# Nanobody designs against a bacterial ATPase

The target is a bacterial ATPase, possibly just one domain of it.

Target sequence: MYDKVNWPERYDPMTSAIYALNDIDVKAPPEVVWKLLVDAENWSSYFPPEDQVKILGGELELALGTQYSRVTVGFPMSLRVTEHKPFNRLSWETFVDGDETGSSAYHGWVITPTDDGCHVLSEETQQGPFFLEELGRKNPGALYRYHQDWVERLARAAEAEAAPRPA

Starting nanobody, numbered sequentially along the chain: QVQLQESGGGLVQAGGSLRLSCAASGRTDGIAFFAWFRQTPGKEREFVAAILLGSGSTLYADSVKGRLTISRGNAKNTVSLQMNVLKPDDTAVYYCAALGIEDDRFYLYWGQGTQVTVSS

Predicted structure:
């Protein structure tokens, strides 16, 4: 039994047209996974589809209220961190640059300690015509598959970081 | 598998116009959108514009709004970038990109690029 994302009301999965939940058990401490997540400018080192990540405002890692940008599968996006509890929770709101439809997304991560490391949960809701009309309706499984690849790559990277160094 | 071919680049004087085109071939049924990016030496690629094939909706970078227009071309699976009132700062290699979605997986395809040079 694992905790879920703390949803703002407008992004509640019960009222959102698109919702994906992904998870994975990771054989690495919560601290290792956390460091990989908040070091957003280096995500492409293990998850290439999240490209050109740039943290704005001078911070080296994601923190509460941090604004950052990225190019996700060719789309420029602007994001703002809305929840940041070290080693436990990280969430952000997403907007598509240049989009005039008012579409947005909310993505959260929950890390829970386990006997062998941690459990990582990723949840996202998406709203508005950009996501629903262009992507979600034709390809209802695409968000889930994208995020499953992300959590798997994060897990492998964290396990590699936690492994003993070769002699 | 999608191949993209850009055309229409070249040398133009400041204040002039060019029209770029991009044609997709191969397995094009799953293309969700076309985009244009540009790159100057020593810098990362910069988003310019996109057109979503389902709705025809367009996205533009703030730096090009009002001067550059993306539209569907006359032929199927083509896209054009009309470039007006060109400035020397618009000099770059322009790349066509396409996002394909097949079996719920994203594939981002790139053309080889076409040089646009704007002289003063």
């Amino acid at each position: 039994m694992y905790d879920k994302v703390n949803w703002p009301e407008r992004y509640d999965p019960m009222t959102s047209a698109i919702y994906a939940l992904n998870d994975i058990d990771v054989k690495a401490p919560p601290e290792v996974v956390w460091k990989l997540l908040v070091d957003a400018e280096n995500w492409s080192s293990y998850f290439p589809p999240e490209d050109q990540v740039k943290i704005l405002g001078g911070e080296l890692e994601l923190a509460l209220g941090t604004q950052y940008s990225r190019v996700t599968v060719g789309f420029p996006m602007s994001l703002r961190v809305t929840e940041h509890k070290p080693f436990n929770r990280l969430s952000w709101e997403t907007f598509v640059d240049g989009d005039e439809t008012g579409s947005s997304a909310y993505h959260g991560w929950v890390i829970t300690p386990t006997d062998d490391g941690c459990h990582v949960l990723s949840e996202e809701t998406q709203q508005g015509p950009f996501f629903l009309e262009e992507l979600g309706r034709k390809n209802p499984g695409a968000l889930y598959r994208y995020h499953q690849d992300w959590v798997e790559r994060l897990a492998r990277a964290a396990e590699a970081e936690a492994a003993p160094r070769p002699a | 598998q999608v191949q993209l071919q850009e055309s229409g680049g070249g040398l133009v004087q400041a204040g002039g116009s060019l029209r770029l085109s991009c044609a997709a071939s191969g397995r094009t049924d799953g293309i969700a959108f076309f985009a244009w990016f540009r790159q100057t030496p020593g810098k990362e690629r910069e988003f310019v514009a996109a057109i979503l094939l389902g709705s025809g909706s367009t996205l533009y970078a703030d730096s090009v709004k009002g001067r550059l227009t993306i539209s569907r071309g006359n032929a199927k699976n083509t896209v054009s970038l009309q470039m007006n009132v060109l400035k020397p700062d618009d000099t770059a290699v322009y790349y066509c990109a396409a996002l394909g979605i097949e079996d719920d997986r994203f594939y981002l395809y790139w053309g080889q690029g076409t040089q646009v040079t704007v002289s003063s």

All structures and binding outcomes here are computed predictions, not measurements.

## Arg105Tyr

Given Arg105Tyr, the model expects greatly diminished binding. The binder's Arg105, in CDR3, lies against the target's Arg145, so removing one of two neighboring positive charges looks sensible. Yet the variant finds no reliable binding mode, and the old contacts don't explain why.

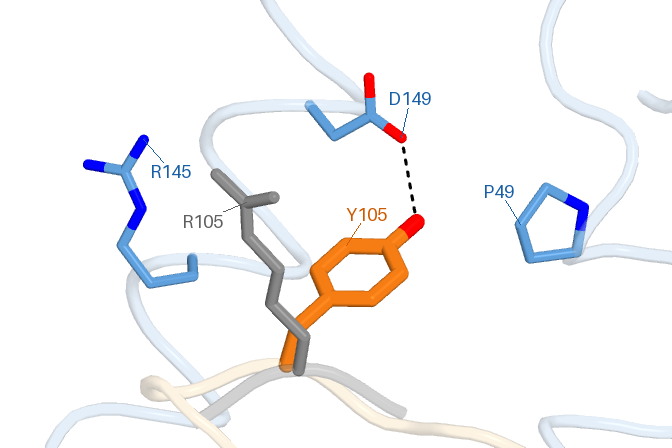
Arg105Tyr near target Arg145 and Asp149, with the old side chain gray, the new one orange and target residues blue. The close-ups each come from a single predicted structure, whose polar contacts are dashed; the text follows the consensus of the predictions, so the two can differ.

## Leu52His, Asp103Ser, Asp104Trp and Arg105Pro

The sequence containing these four changes is predicted to bind far more loosely than the parent sequence. Leu52, in CDR2, rests on target Phe130 and Glu134, while CDR3 residues 103 to 105 face the helix bearing target Gly141, Ala142 and Arg145. A bulky tryptophan and a rigid proline could distort that loop, but no dependable complex emerges to single out a cause.

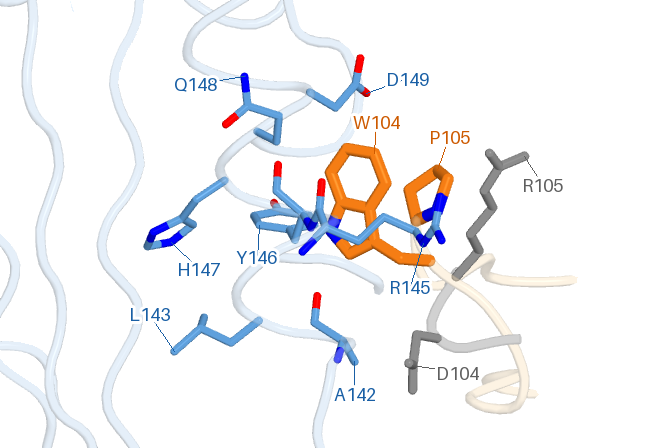
Asp104Trp and Arg105Pro overlaid on the parent pose, near target Ala142, Arg145 and Tyr146.

## Phe106Tyr

The modelled interface after Phe106Tyr is plausibly less stable. Either ring at this CDR3 position sits against target Val73, Ala142 and Tyr146, and the added hydroxyl finds no hydrogen bond to the target. The binder's Ile101 picks up target Leu135, while its Arg105 stops packing against target Arg145. These small shifts don't clearly account for the loss.

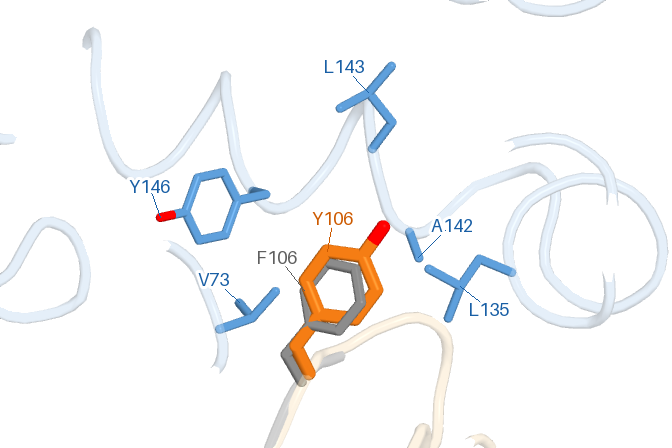
Phe106Tyr among target Val73, Ala142 and Tyr146.

## Leu52Lys, Leu59Trp, Ile101Asn and Asp103Val

My read on this set is a probable large loss in predicted affinity. In the parent sequence, Leu52 touches target Phe130 and Glu134, Leu59 in CDR2 meets target Phe75 and Asp99, and Ile101 in CDR3 meets target Asn139. Asp103 only grazes the target. The variant cannot be placed with confidence, perhaps because two hydrophobic contacts turn polar while a third grows much bulkier.

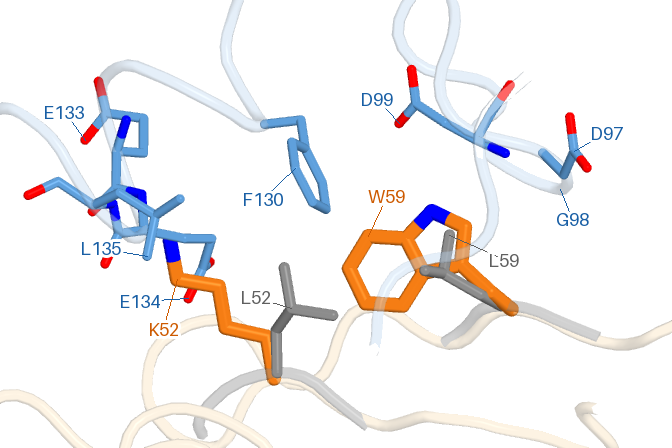
Leu59Trp and Leu52Lys overlaid on the parent pose, near target Asp99, Phe130 and Glu134.

## Leu52Ile, Ser55His, Asp103Tyr and Phe106Met

With these changes, the binder's predicted hold on the target loosens sharply, and its position becomes uncertain. Ser55, in CDR2, hydrogen-bonds to target Glu134, an arrangement the larger histidine may not reproduce. Methionine also removes the flat ring lying against target Val73 and Tyr146. Neither effect is separated from the changes at 52 and 103.

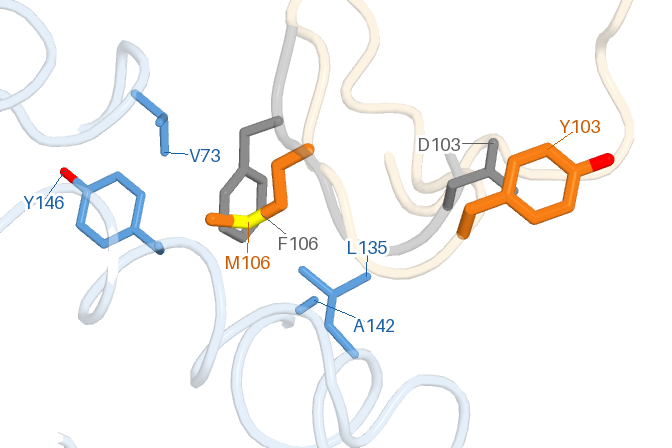
Phe106Met and Asp103Tyr, with target Val73, Ala142 and Tyr146.

## Phe33Ser, Leu52Phe, Gly54Glu and Phe106Tyr

As a variant of the parent sequence, this design is predicted to be a much stronger binder. In CDR2, Phe52 keeps the leucine's contacts with target Phe130 and Glu134 and also reaches Phe75 and Leu135, as suits a broad ring on a largely hydrophobic patch. Gly54 hardly met the target, whereas Glu54 forms salt bridges with its Arg137 and Lys138.

In CDR1, Ser33 gives up most of the phenylalanine's contact with target Gly74 and Phe75, possibly making room for Phe52. The binder's Ser57 gains a hydrogen bond to target Glu134 as Ser55 loses its backbone one, and its Leu59 and Leu99 reach target Phe130 and Phe75, respectively.

Tyr106 keeps the same partners as before. Since it was unfavorable alone, the gain probably depends on the other changes, though none is isolated. All four carry forward into the new parent sequence.

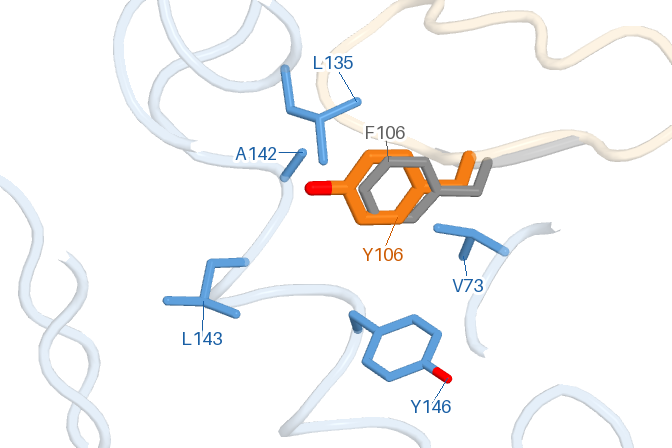
Phe106Tyr beside target Val73, Leu135, Ala142 and Tyr146.

## Ser33Thr, Phe52Asn, Asp103Leu and Tyr106Trp

Given these changes, the model expects much weaker binding and settles on no clear complex. Ser33 and Asp103 make only glancing contacts, so the ring positions are likelier suspects. Asparagine cannot cover target Phe75, Phe130 and Leu135 as Phe52 does, and tryptophan may crowd the site between target Val73 and Tyr146.

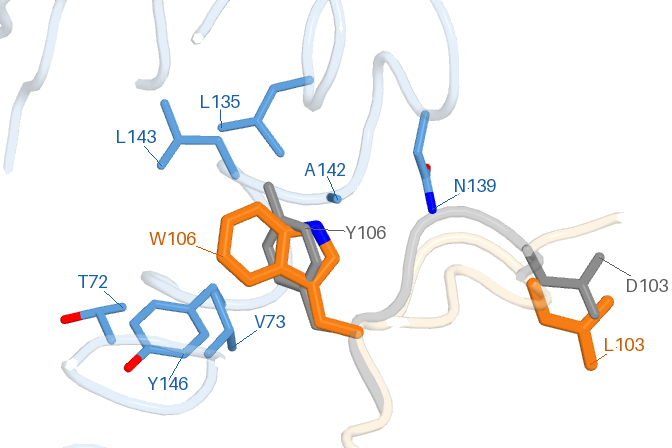
Tyr106Trp and Asp103Leu, with target Val73, Asn139, Ala142 and Tyr146.

## Arg105Tyr on the Phe52-containing parent

The sequence containing Arg105Tyr is now predicted to bind about as tightly as its parent, which is retained. Tyrosine packs against target Arg145 and removes the like-charge pairing, without an evident net benefit. The same change was very costly in the starting sequence, so the reinforced CDR2 contacts may make the binder more tolerant here.

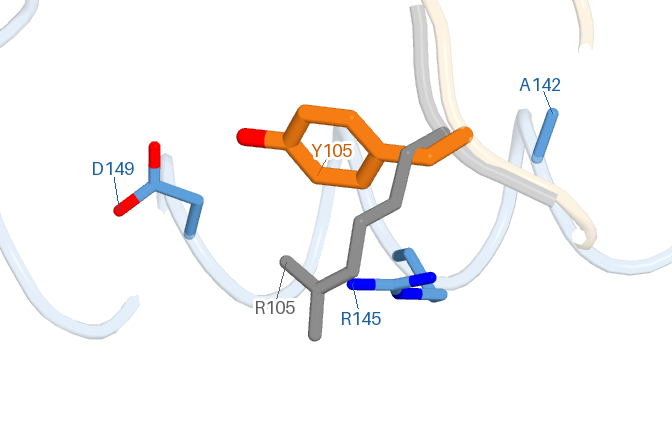
Arg105Tyr beside target Ala142, Arg145 and Asp149.

## Asp104Pro

The modelled interface after Asp104Pro is plausibly far less stable, with no convincing arrangement of the two chains. The binder's Asp104 nestles against target Asn139, Gly141 and Ala142, where a loop leads into a helix. Proline removes both the carboxylate and the backbone NH and restricts CDR3's shape, any of which could spoil that close fit.

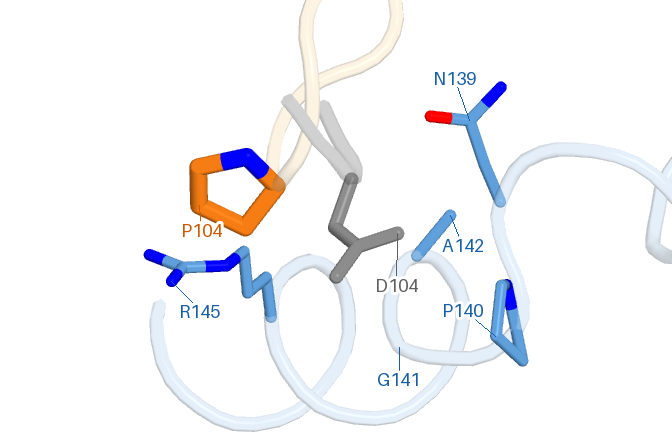
Asp104Pro overlaid on the parent pose, near target Asn139, Gly141 and Ala142.

## Ser55His, Asp103Phe, Asp104Arg and Tyr106Thr

I read this combination as a likely steep drop in predicted affinity. It replaces the serine bonded to target Glu134, removes the ring against target Val73 and Tyr146, and strips two acids from CDR3. Arg104 would also bring more positive charge toward target Arg145. Without a trustworthy pose, these remain competing explanations.

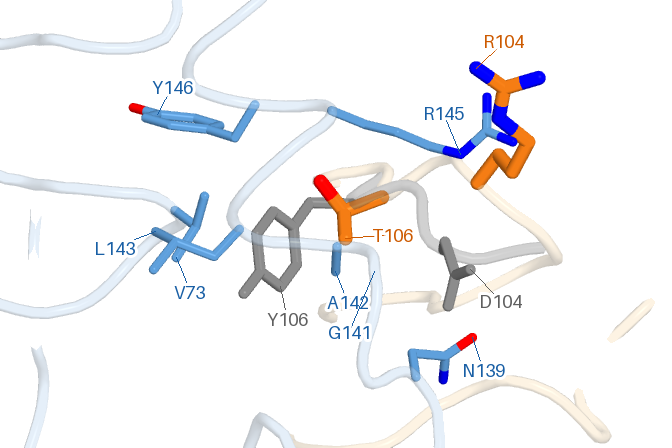
Asp104Arg and Tyr106Thr overlaid on the parent pose, near target Val73, Gly141, Arg145 and Tyr146.

## Phe52Ile, Ser55Gly, Leu59Tyr and Leu108Lys

With this set, the binder's computed hold slackens greatly, leaving no well-defined complex. CDR2 loses the ring on target Phe75 and Phe130 and a hydroxyl bonded to target Glu134, while position 59 grows beside target Gly98 and Asp99. In CDR3, lysine puts a charge where Leu108 covers target Val73 and Gly74. Any of these could contribute.

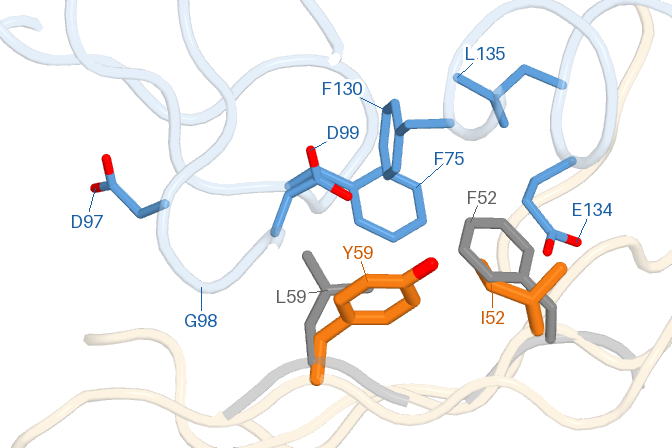
Leu59Tyr and Phe52Ile overlaid on the parent pose, near target Phe75, Asp99, Phe130 and Glu134.

## Glu54Asp, Leu59Val, Leu99Asp and Ile101Asp

This variant of the parent sequence is predicted to be a far weaker binder, and its placement is unresolved. The shorter Asp54 may struggle to reach target Arg137 and Lys138, as may Val59 to reach target Phe130. In CDR3, acids replace Leu99, on target Val73 and Phe75, and Ile101, on target Asn139. Burying those charges would probably be costly.

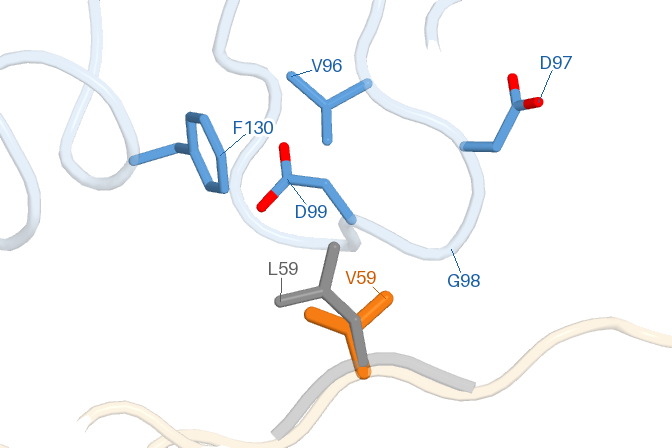
Leu59Val overlaid on the parent pose, near target Gly98, Asp99 and Phe130.

## Leu59Asp

Given Leu59Asp alone, the model expects severely diminished binding and offers no reliable geometry. The binder's leucine lies against target Gly98, Asp99 and Phe130. Aspartate likely sacrifices the hydrophobic contact while facing repulsion from the target's acidic loop, which includes Asp97 and Asp99.

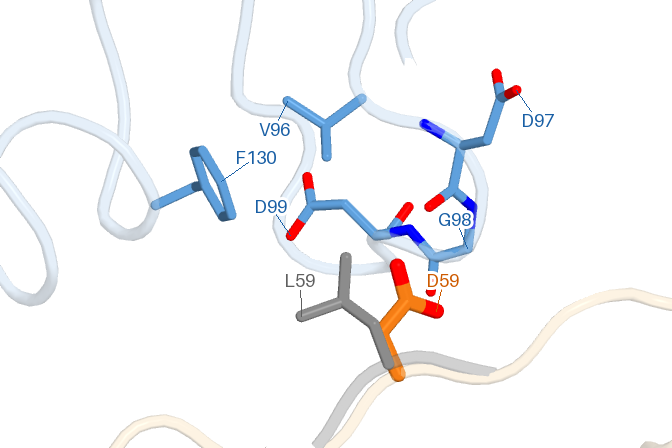
Leu59Asp overlaid on the parent pose, near target Asp97, Asp99 and Phe130.

## Leu108Trp

The sequence containing Leu108Trp is predicted to bind much more loosely. Leucine packs against target Val73 and Gly74; tryptophan instead hydrogen-bonds to the Val73 backbone and touches target Phe75. New contacts appear at binder positions 32, 47 and 65, but the binder's Phe37, Arg45 and Leu59 lose contacts with target Val71, Gln52 and Phe130, respectively. The larger ring seems to shift the binder, at a cost its new contacts don't repay.

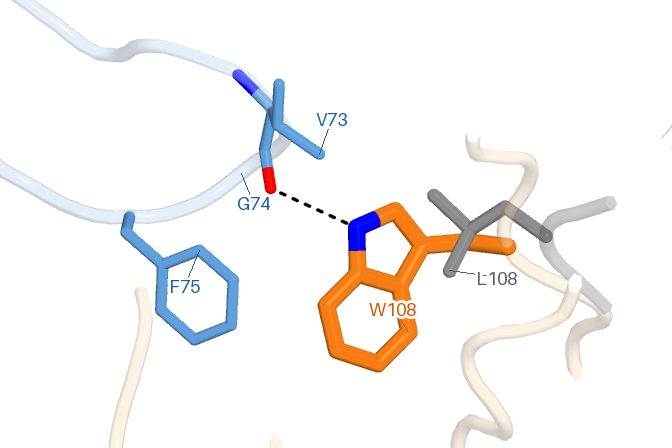
Leu108Trp near target Val73, Gly74 and Phe75, with the old binder overlaid on the new pose.

## Ala32Asn

The modelled interface after Ala32Asn is plausibly more stable. Ala32, in CDR1, has no consistent target contact, whereas the longer, polar asparagine hydrogen-bonds to the backbone of target Glu134. The binder's Asp103 also gains a backbone hydrogen bond to target Asn139. The change appears to add an anchor without sacrificing an existing one, and it joins the parent sequence.

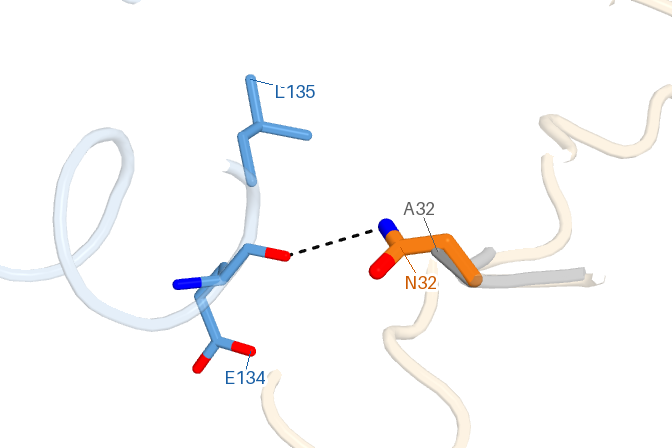
Ala32Asn beside target Glu134 and Leu135.

## Phe52Tyr, Glu54Tyr, Ser55Lys and Ile101Tyr

My reading of these changes is probably a major loss of predicted affinity. Tyr54 forfeits the salt bridge to target Lys138, Lys55 replaces the serine bonded to target Glu134, and Tyr52 adds a hydroxyl near target Phe75 and Phe130. Tyr101 adds bulk where isoleucine fits against target Leu135 and Asn139. The complex is too uncertain to tell which matters most.

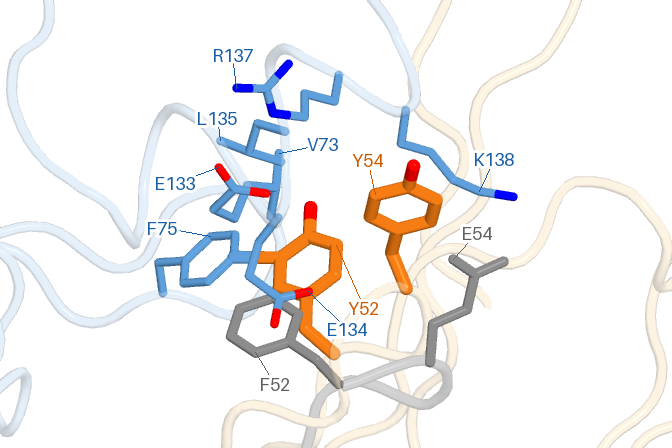
Phe52Tyr and Glu54Tyr near target Phe75, Glu134, Arg137 and Lys138.

## Phe52Glu, Glu102Leu, Asp104Gly and Leu108Phe

With these changes, the binder's predicted grip weakens drastically, and no credible binding mode remains. Glu52 would put an acid beside target Glu134 in place of a well-packed ring. Gly104 removes a side chain that now hydrogen-bonds to the backbone of target Gly141, and Phe108 may crowd target Val73. Glu102 merely brushes target Asn139, but its share cannot be separated out.

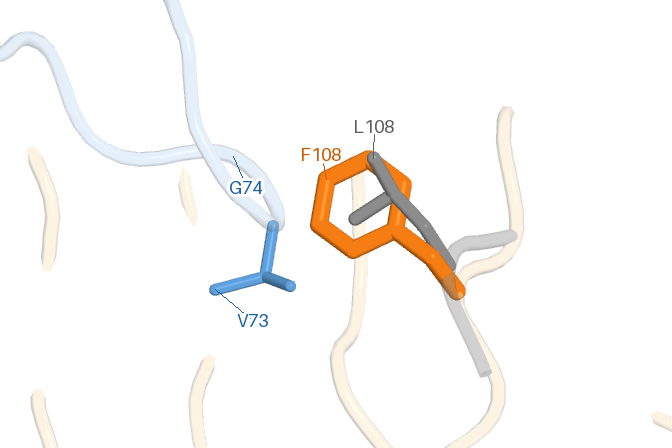
Leu108Phe overlaid on the parent pose, near target Val73 and Gly74.

## The resulting design

The best design carries Ala32Asn, Phe33Ser, Leu52Phe, Gly54Glu and Phe106Tyr. It is predicted to bind far better than the starting nanobody, with a confidently modelled interface.

Its sequence: QVQLQESGGGLVQAGGSLRLSCAASGRTDGINSFAWFRQTPGKEREFVAAIFLESGSTLYADSVKGRLTISRGNAKNTVSLQMNVLKPDDTAVYYCAALGIEDDRYYLYWGQGTQVTVSS

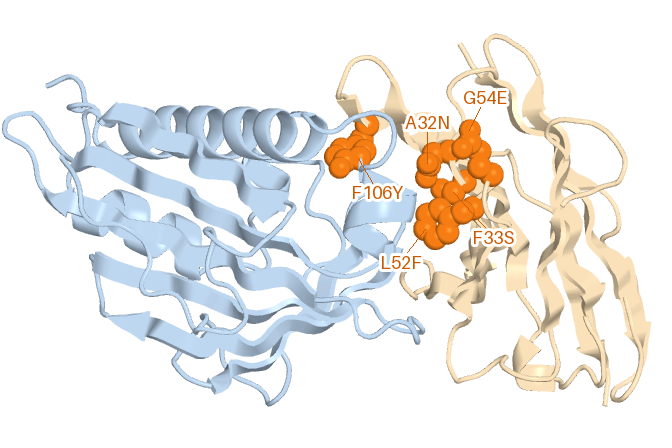
The final complex, with the target pale blue, the binder pale orange and the changed side chains as orange spheres.

## What this target wants

The predictions favor hydrophobic coverage of the target's Val73 to Pro76 stretch and Phe130. The binder supplies it through Phe52, leucines at 59, 99 and 108, a ring at 106, and framework Phe37 and Phe47. Phe52 is favored in the company of a small Ser33, and Tyr106 only as part of that same set of changes.

Around this core, the models favor well-placed polar groups: Asn32, Ser55 and Ser57 bonding to target Glu134, Glu54 pairing with target Lys138, and framework Lys65 with target Glu100. In CDR3, Ile101, Asp103 and Asp104 hold target Asn139 through backbone hydrogen bonds, with Asp104 also reaching target Gly141.

The clearest things to avoid are aspartate at binder position 59, proline at 104 and tryptophan at 108, each very unfavorable on its own. Tyrosine at 105 is at best neutral. The other substitutions that fare badly appear only in groups, so they are weaker evidence about any one position.